Interviewer: The target is 2-succinyl-6-hydroxy-2,4-cyclohexadiene-1-carboxylate synthase: MSNFFLPYLKSHFHGTCNGSGEQLLICLHGFGESAAHFSPLTEGLGDQFTIIALDMPLHGKTDWQENRVFEKDDLVAVVMRVLHRYEKERFSLLGYSMGGRLALCLVEKMPTRIDHLIMLAADGLKNNPWHMFVTQTGIGNKLFKYNTFHPQLFFTLLHLWRRLGLLNQSIYKFALHRMDQPEKRELVYNVWTIMRKMMPDKKRCKQLLSGYHVLTLLVFGKYDRVIPPILGTRFADGSFPCKMIVLEKGHQLISTELGFIIKKNL

The starting nanobody, numbered sequentially, is: EVQLVESGGGLVQPGGSLTLSCAASGFTFSFSKMAWYRQAPGKKRELVAAIGNFGSTKYMDSVKGRFTISRDNAKNSVYLQMNSLRAEDTAVYYCARLYQATGEAISWGQGTLVTVSS

Predicted starting complex, target first:
């Protein structure tokens, strides 16, 4: 495993390089994770791919110094710098959770350069009304910021909704874990806000995946209550070439075993 | 160019108080995680306190309740209020800019000496 930095405007992106294959695989991590999360995939995929995992803004060792949110064209530009660095015109793309939403944004912007799309418990397949409110409106974002420092009402409502049966126990525990400490609340606000423009057009993405013959692999955990497999089933509606795999796991899918499963199904 | 300029160090008696300041420039201060570290002679540099861009704070155990980190985004400054000072607080204090996720230091100031001595 080697580490590298890519300058971009005033910012520096950090990434990792694993494997020695001729094809390039670009990996995008989930919320609160980093490029290192993908290292287990090397054993299964490293012969076919040079695996490039990138730290997104506010993650790992990436230093985002632009006084604005992270935009789709910024992500495209960073990926193009990776392609230039490794002297490739094309790449395969893997997105885990939040990284799946980002991967769909790349499909939307640069479909002609993508050989395979691999989506692991991917976010962005369904619009969450609450997420939309706090990220896409000024008032919603201001309330979100206020609640980051004054979470009593949020926790009261969360407890009430669980008691009334309006909230799934797994979603309740996930939300509580993400929001029980001031540092965690600040991270959620910062990441959701900086990524607010990473909203892919799913219909357009499907058209592009079909039109450019991008082989798509979806992987979900059977017990994943945050991003359940039904979202993958709905996305894989027959309009584009797509395989779907459901593993006997929750939301945490990355493992050495997964690397071999991906290899078998490409 | 990133610059971190510490001030406010000096000699103080045990039980006394001192306020350190760090003026920052050359980066987007309001979006940055900031910290104070210290290094006593012959010792490794250690994290004293850190502050997130919205004001979330973290302290080493030995300074909890005695030290307060704060920031003023309008002045691009971070502060360390040190109360109830002890001889073992004697060190060169460094302002640092941190990676937001890992908490590792990216940039350092030159440091300001704090001596706690009777």

Designer: All structures and binding effects here are computed predictions, not laboratory measurements.

Interviewer: Before I order the binder with S32M/A101S, does that help or hurt?

Designer: Predicted binding suffers. In CDR3, A101 rests against target H59 and G60, and serine trades that packing for a hydrogen bond to G60's backbone. CDR1 position 32 has no steady contact either way. Binder T28 and I106 gain interactions with target N67 and D63, respectively, so the contacts don't readily explain the loss.

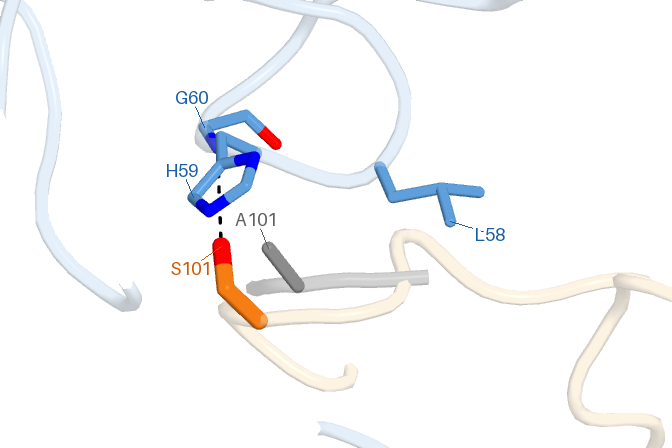
A101S beside target L58, H59 and G60, with the old side chain gray, the new one orange and target residues blue. Throughout, dashed lines are the polar contacts of just the one model drawn; the description keeps to bonds found in a majority of the models.

Interviewer: What is the expected outcome of F54N/I106Y relative to the start?

Designer: Likely greatly impaired. In CDR2, F54 nestles among target K145, F149, E186 and Y189, while I106 in CDR3 only grazes target D63. The variant cannot be placed reliably. Small, polar asparagine probably fails to replace the ring's packing, though the replacements aren't separated.

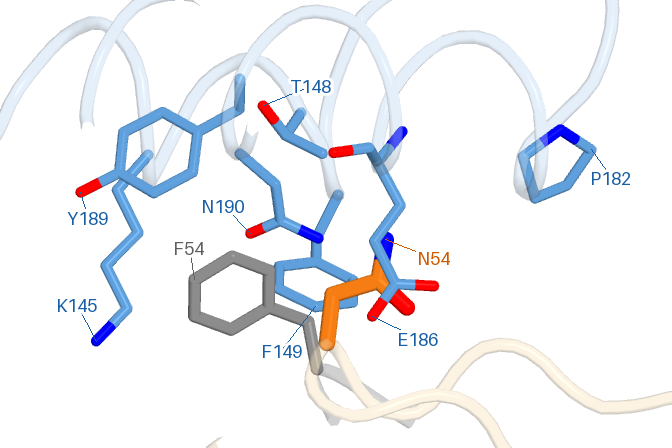
F54N laid onto the earlier design's pose, near target K145, F149, E186 and Y189.

Interviewer: Say what N53S/Q100I/A101L does to the interaction.

Designer: It is predicted to loosen it. Originally, N53 in CDR2 hydrogen-bonds to target N190, while CDR3's Q100 meets target L58 and A101 meets target H59 and G60. Serine may be too short for that bond, or leucine too bulky, but the new arrangement is uncertain.

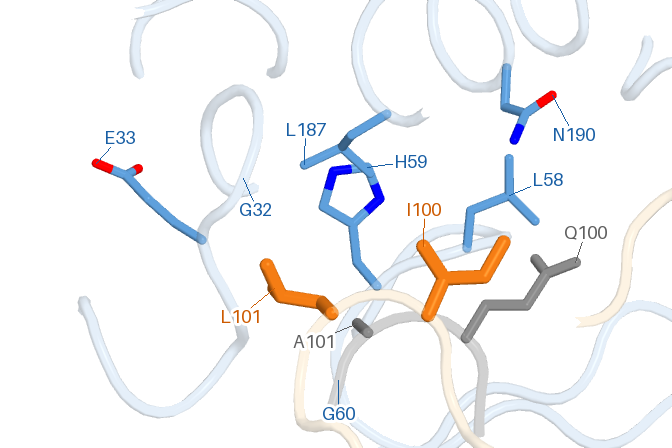
A101L and Q100I near target L58, H59, G60 and N190.

Interviewer: Say we engineer in Q100Y/I106A. Gain, loss or no real change?

Designer: A predicted loss against the start. Binder Y100 keeps glutamine's contact with target L58, reaches L187 and hydrogen-bonds to N190. Alanine at binder position 106 gives up a faint contact with target D63. Trimming that isoleucine may cost more than it appears to, but the contacts alone don't account for the result.

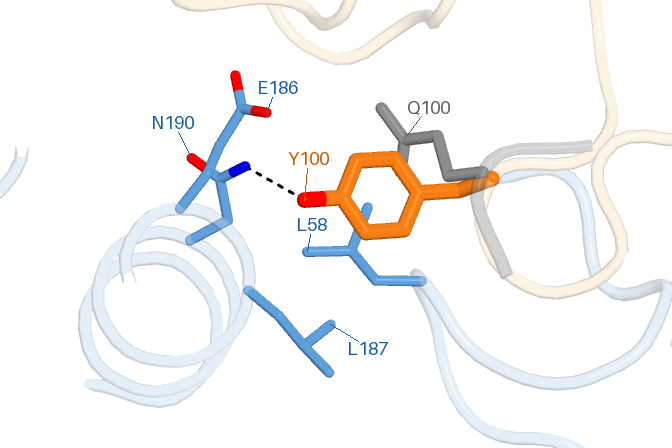
Q100Y among target L58, E186, L187 and N190.

Interviewer: Does N53V/F54N favour or disfavour binding?

Designer: It disfavours modelled binding, and no dependable pose emerges. Valine's side chain cannot make the hydrogen bond to target N190, and asparagine lacks the broad nonpolar surface that meets target F149 and Y189. Either could be responsible.

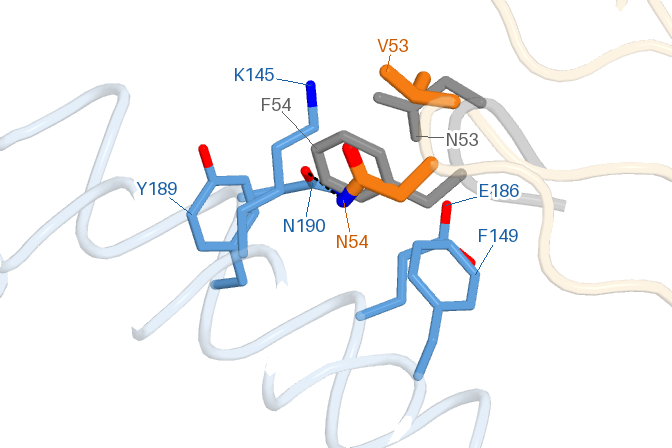
F54N and N53V near target F149, E186, Y189 and N190.

Interviewer: Would T28N/Y99N be a stronger or weaker candidate?

Designer: Weaker than the start, the prediction suggests. In CDR1, T28 hydrogen-bonds with target Q65 and leans on N67, whereas asparagine only brushes N67. In CDR3, Y99 lies against target K61, while asparagine instead bonds to the backbone of target L58, H59 and G60. Binder A101 also gains a backbone bond to L58. Apparently these new bonds don't repay what is lost.

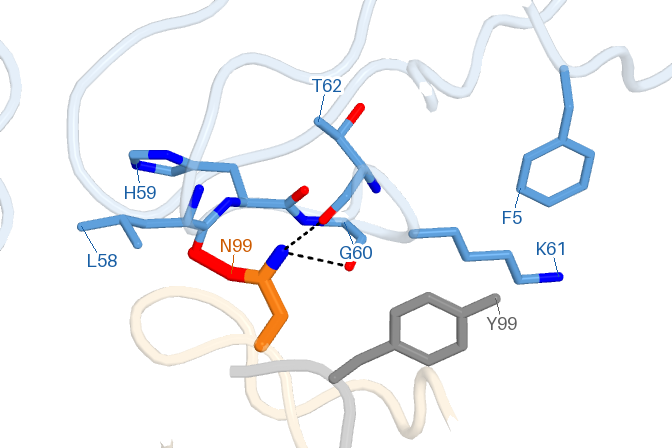
Y99N beside target L58, H59, G60 and K61.

Interviewer: Before I order S30N/K33Y, does it help or hurt?

Designer: It's predicted to be essentially neutral, so the start remains the best design so far. Both sites are in CDR1, where position 30 has no lasting contact before or after. Binder K33 skims target E183, while tyrosine lies against target E186 and hydrogen-bonds to it, without evident benefit.

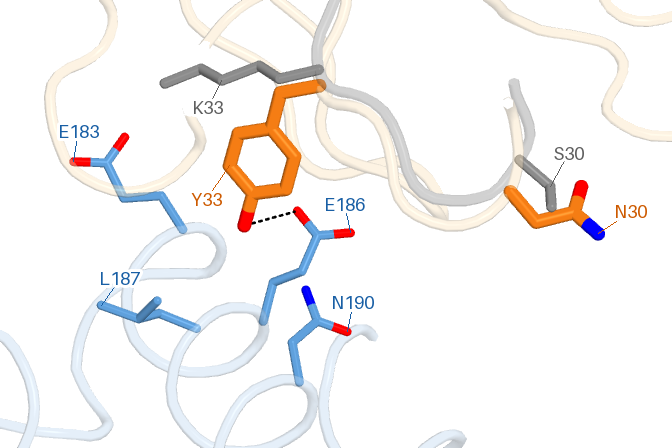
K33Y and S30N with target E183, E186, L187 and N190.

Interviewer: What should I expect from F31D/G52N?

Designer: Likely impaired binding relative to the start. F31 in CDR1 contacts target I194, and G52 in CDR2 just reaches target E186. The variant's placement is unclear, but a charge may sit poorly beside isoleucine, or asparagine may crowd the space glycine leaves.

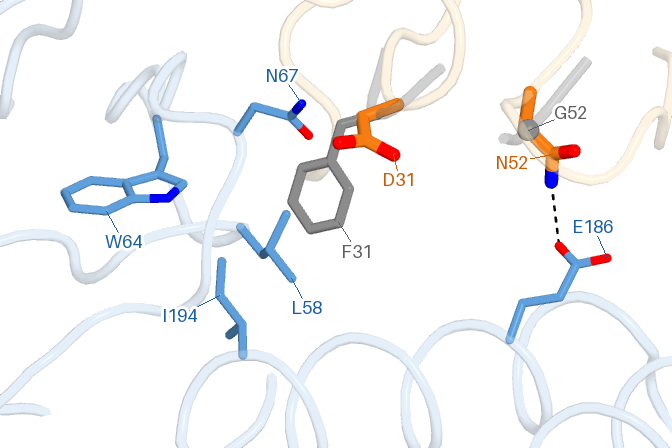
F31D and G52N with target L58, E186 and I194.

Interviewer: What does S32N/F54L/A101T do to the interaction?

Designer: It tightens the predicted interaction greatly, making this the best design so far. Binder L54 keeps phenylalanine's partners, including the backbone bond to target E186, and adds target T148. Binder T101 hydrogen-bonds to target G60's backbone, as serine does, yet still touches H59, perhaps thanks to its extra methyl group. Binder position 32 still has no steady partner. Elsewhere, binder S56 gains target F149, and binder Y99 gains target T62. No single replacement can take the credit, and all three carry forward.

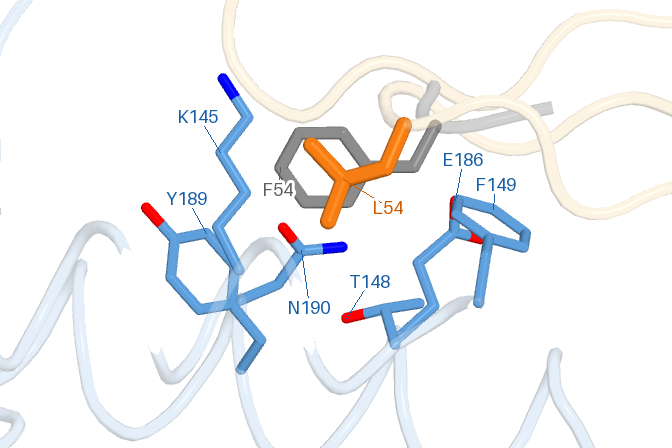
F54L among target K145, T148, F149, E186 and Y189.

Interviewer: Say we add L54H/R97P/Y99M to that design. Gain, loss or no real change?

Designer: A large predicted loss, with no trustworthy pose. Histidine brings polarity to leucine's spot beside target F149 and Y189. Proline removes the salt bridge from CDR3's R97 to target D63 and may distort the loop. Methionine replaces the ring lying against target K61 and T62. Any of these could contribute.

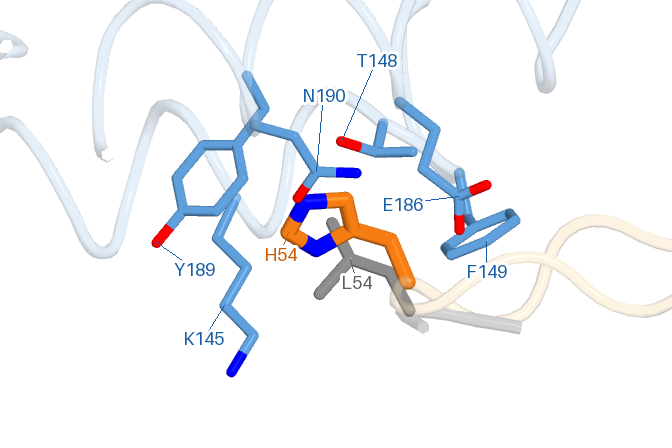
L54H laid onto the earlier design's pose, near target K145, F149, E186 and Y189.

Interviewer: Comment on whether L54V/Y99K favours or disfavours binding.

Designer: It strongly disfavours predicted binding and leaves the complex unresolved. Valine is hydrophobic but shorter than leucine, so it may not reach target F149 and Y189. Lysine replaces an aromatic contact with a positive charge near target K61, which could repel it.

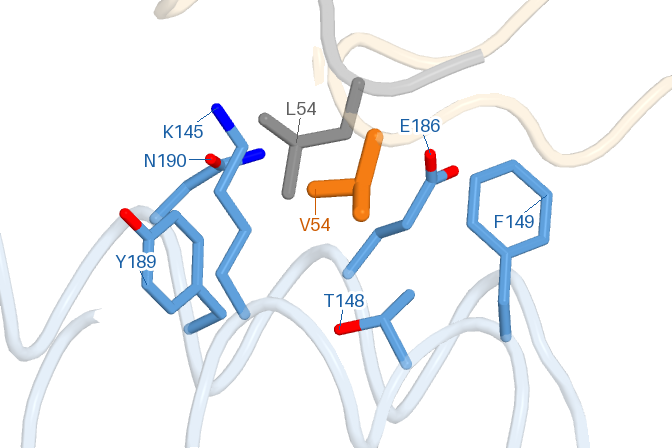
L54V with target K145, T148, F149 and Y189.

Interviewer: Would G55L/S56W make a stronger or weaker candidate?

Designer: Weaker, as modelled. In CDR2, G55 and S56 both hydrogen-bond to target E186 through their backbones, and serine adds its hydroxyl. Leucine now touches target F149 and tryptophan covers P182, E183 and E186, but those bonds vanish, as does binder Y99's contact with target T62. Bulk seems a poor substitute for bonds to that carboxylate.

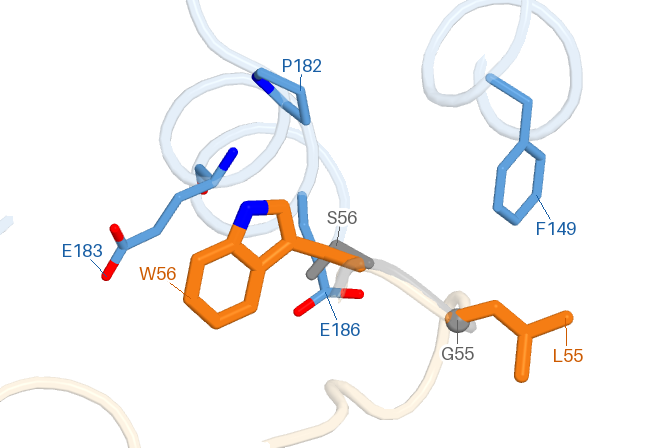
S56W and G55L beside target F149, P182, E183 and E186.

Interviewer: Before F31K/S56Y/I106Y goes on the order sheet, does it help or hurt?

Designer: It's essentially neutral in the prediction, and isn't kept. Binder Y56 retains the backbone bond to target E186, while its side chain bonds to E183 instead. Binder Y106 adds a hydrogen bond to the existing contact with target D63, and K31 loses phenylalanine's marginal touch on target L58. Binder T28 gains a bond to target Q65 but slips off N67. These changes may simply balance.

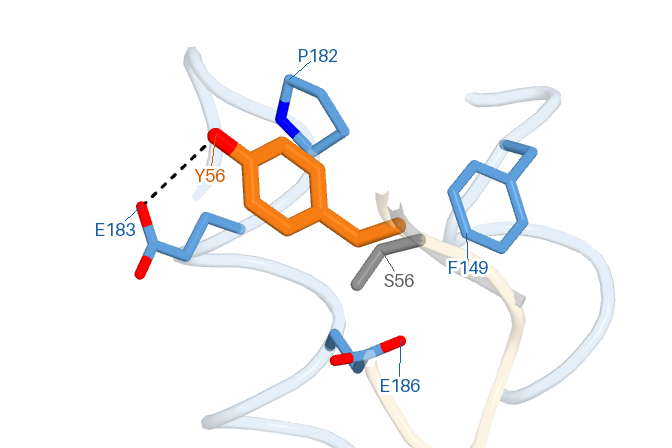
S56Y beside target F149, P182, E183 and E186.

Interviewer: What is the expected outcome of F31N/Q100Y against the best design so far?

Designer: Likely improved, and both replacements are kept. Binder position 31 swaps a glancing contact with target L58 for one with E66. Where glutamine meets only target L58, binder Y100 also reaches target L187 and hydrogen-bonds to E186 and N190. That plausibly outweighs binder L54 losing target T148 and binder Y99 losing target T62. Still, Q100Y also appears in a losing pair with I106A on the starting design, so its company seems to matter.

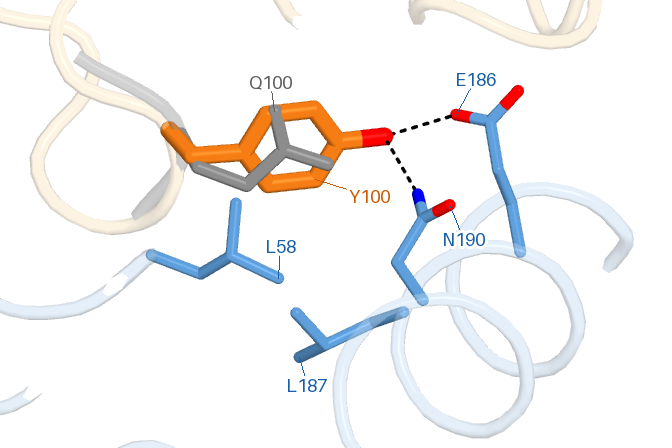
Q100Y among target L58, E186, L187 and N190.

Interviewer: Which design is best overall?

Designer: The one carrying F31N/S32N/F54L/Q100Y/A101T, with a confidently modelled interface and far better predicted binding than the start: EVQLVESGGGLVQPGGSLTLSCAASGFTFSNNKMAWYRQAPGKKRELVAAIGNLGSTKYMDSVKGRFTISRDNAKNSVYLQMNSLRAEDTAVYYCARLYYTTGEAISWGQGTLVTVSS

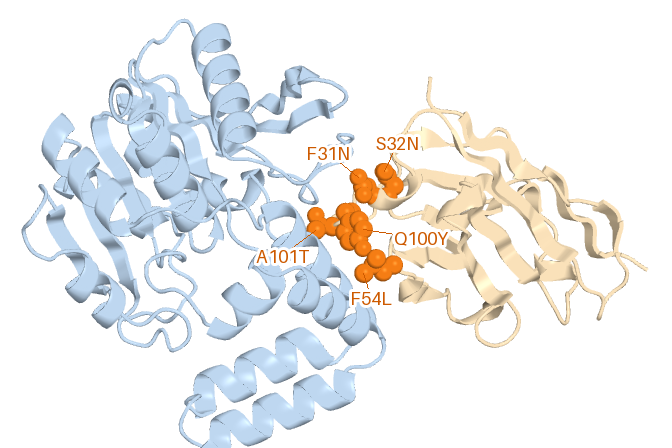
The final complex, with the target pale blue, the binder pale orange and side chains that differ from the start as orange spheres.

Interviewer: What does this target want from a binder?

Designer: In CDR2, the predictions favour a sizeable hydrophobic residue at 54, leucine in the best design, against target K145, F149 and Y189. Around it, N53 bonds to target N190, and G55 and S56 to target E186.

In CDR3, they favour tyrosine at 100, spanning target L58 and the helix bearing E186 and N190, and threonine at 101 beside target H59 and G60. Binder R97 and E104 supply opposite charges for target D63 and K61, and binder Y99 lays a ring against that lysine. In CDR1, T28 and N32 offer hydrogen bonds to target Q65.

The cautions all come from combined replacements, but the predictions favour avoiding polar or shorter residues at binder position 54, bulk at both 55 and 56, and the loss of N53, R97 or Y99.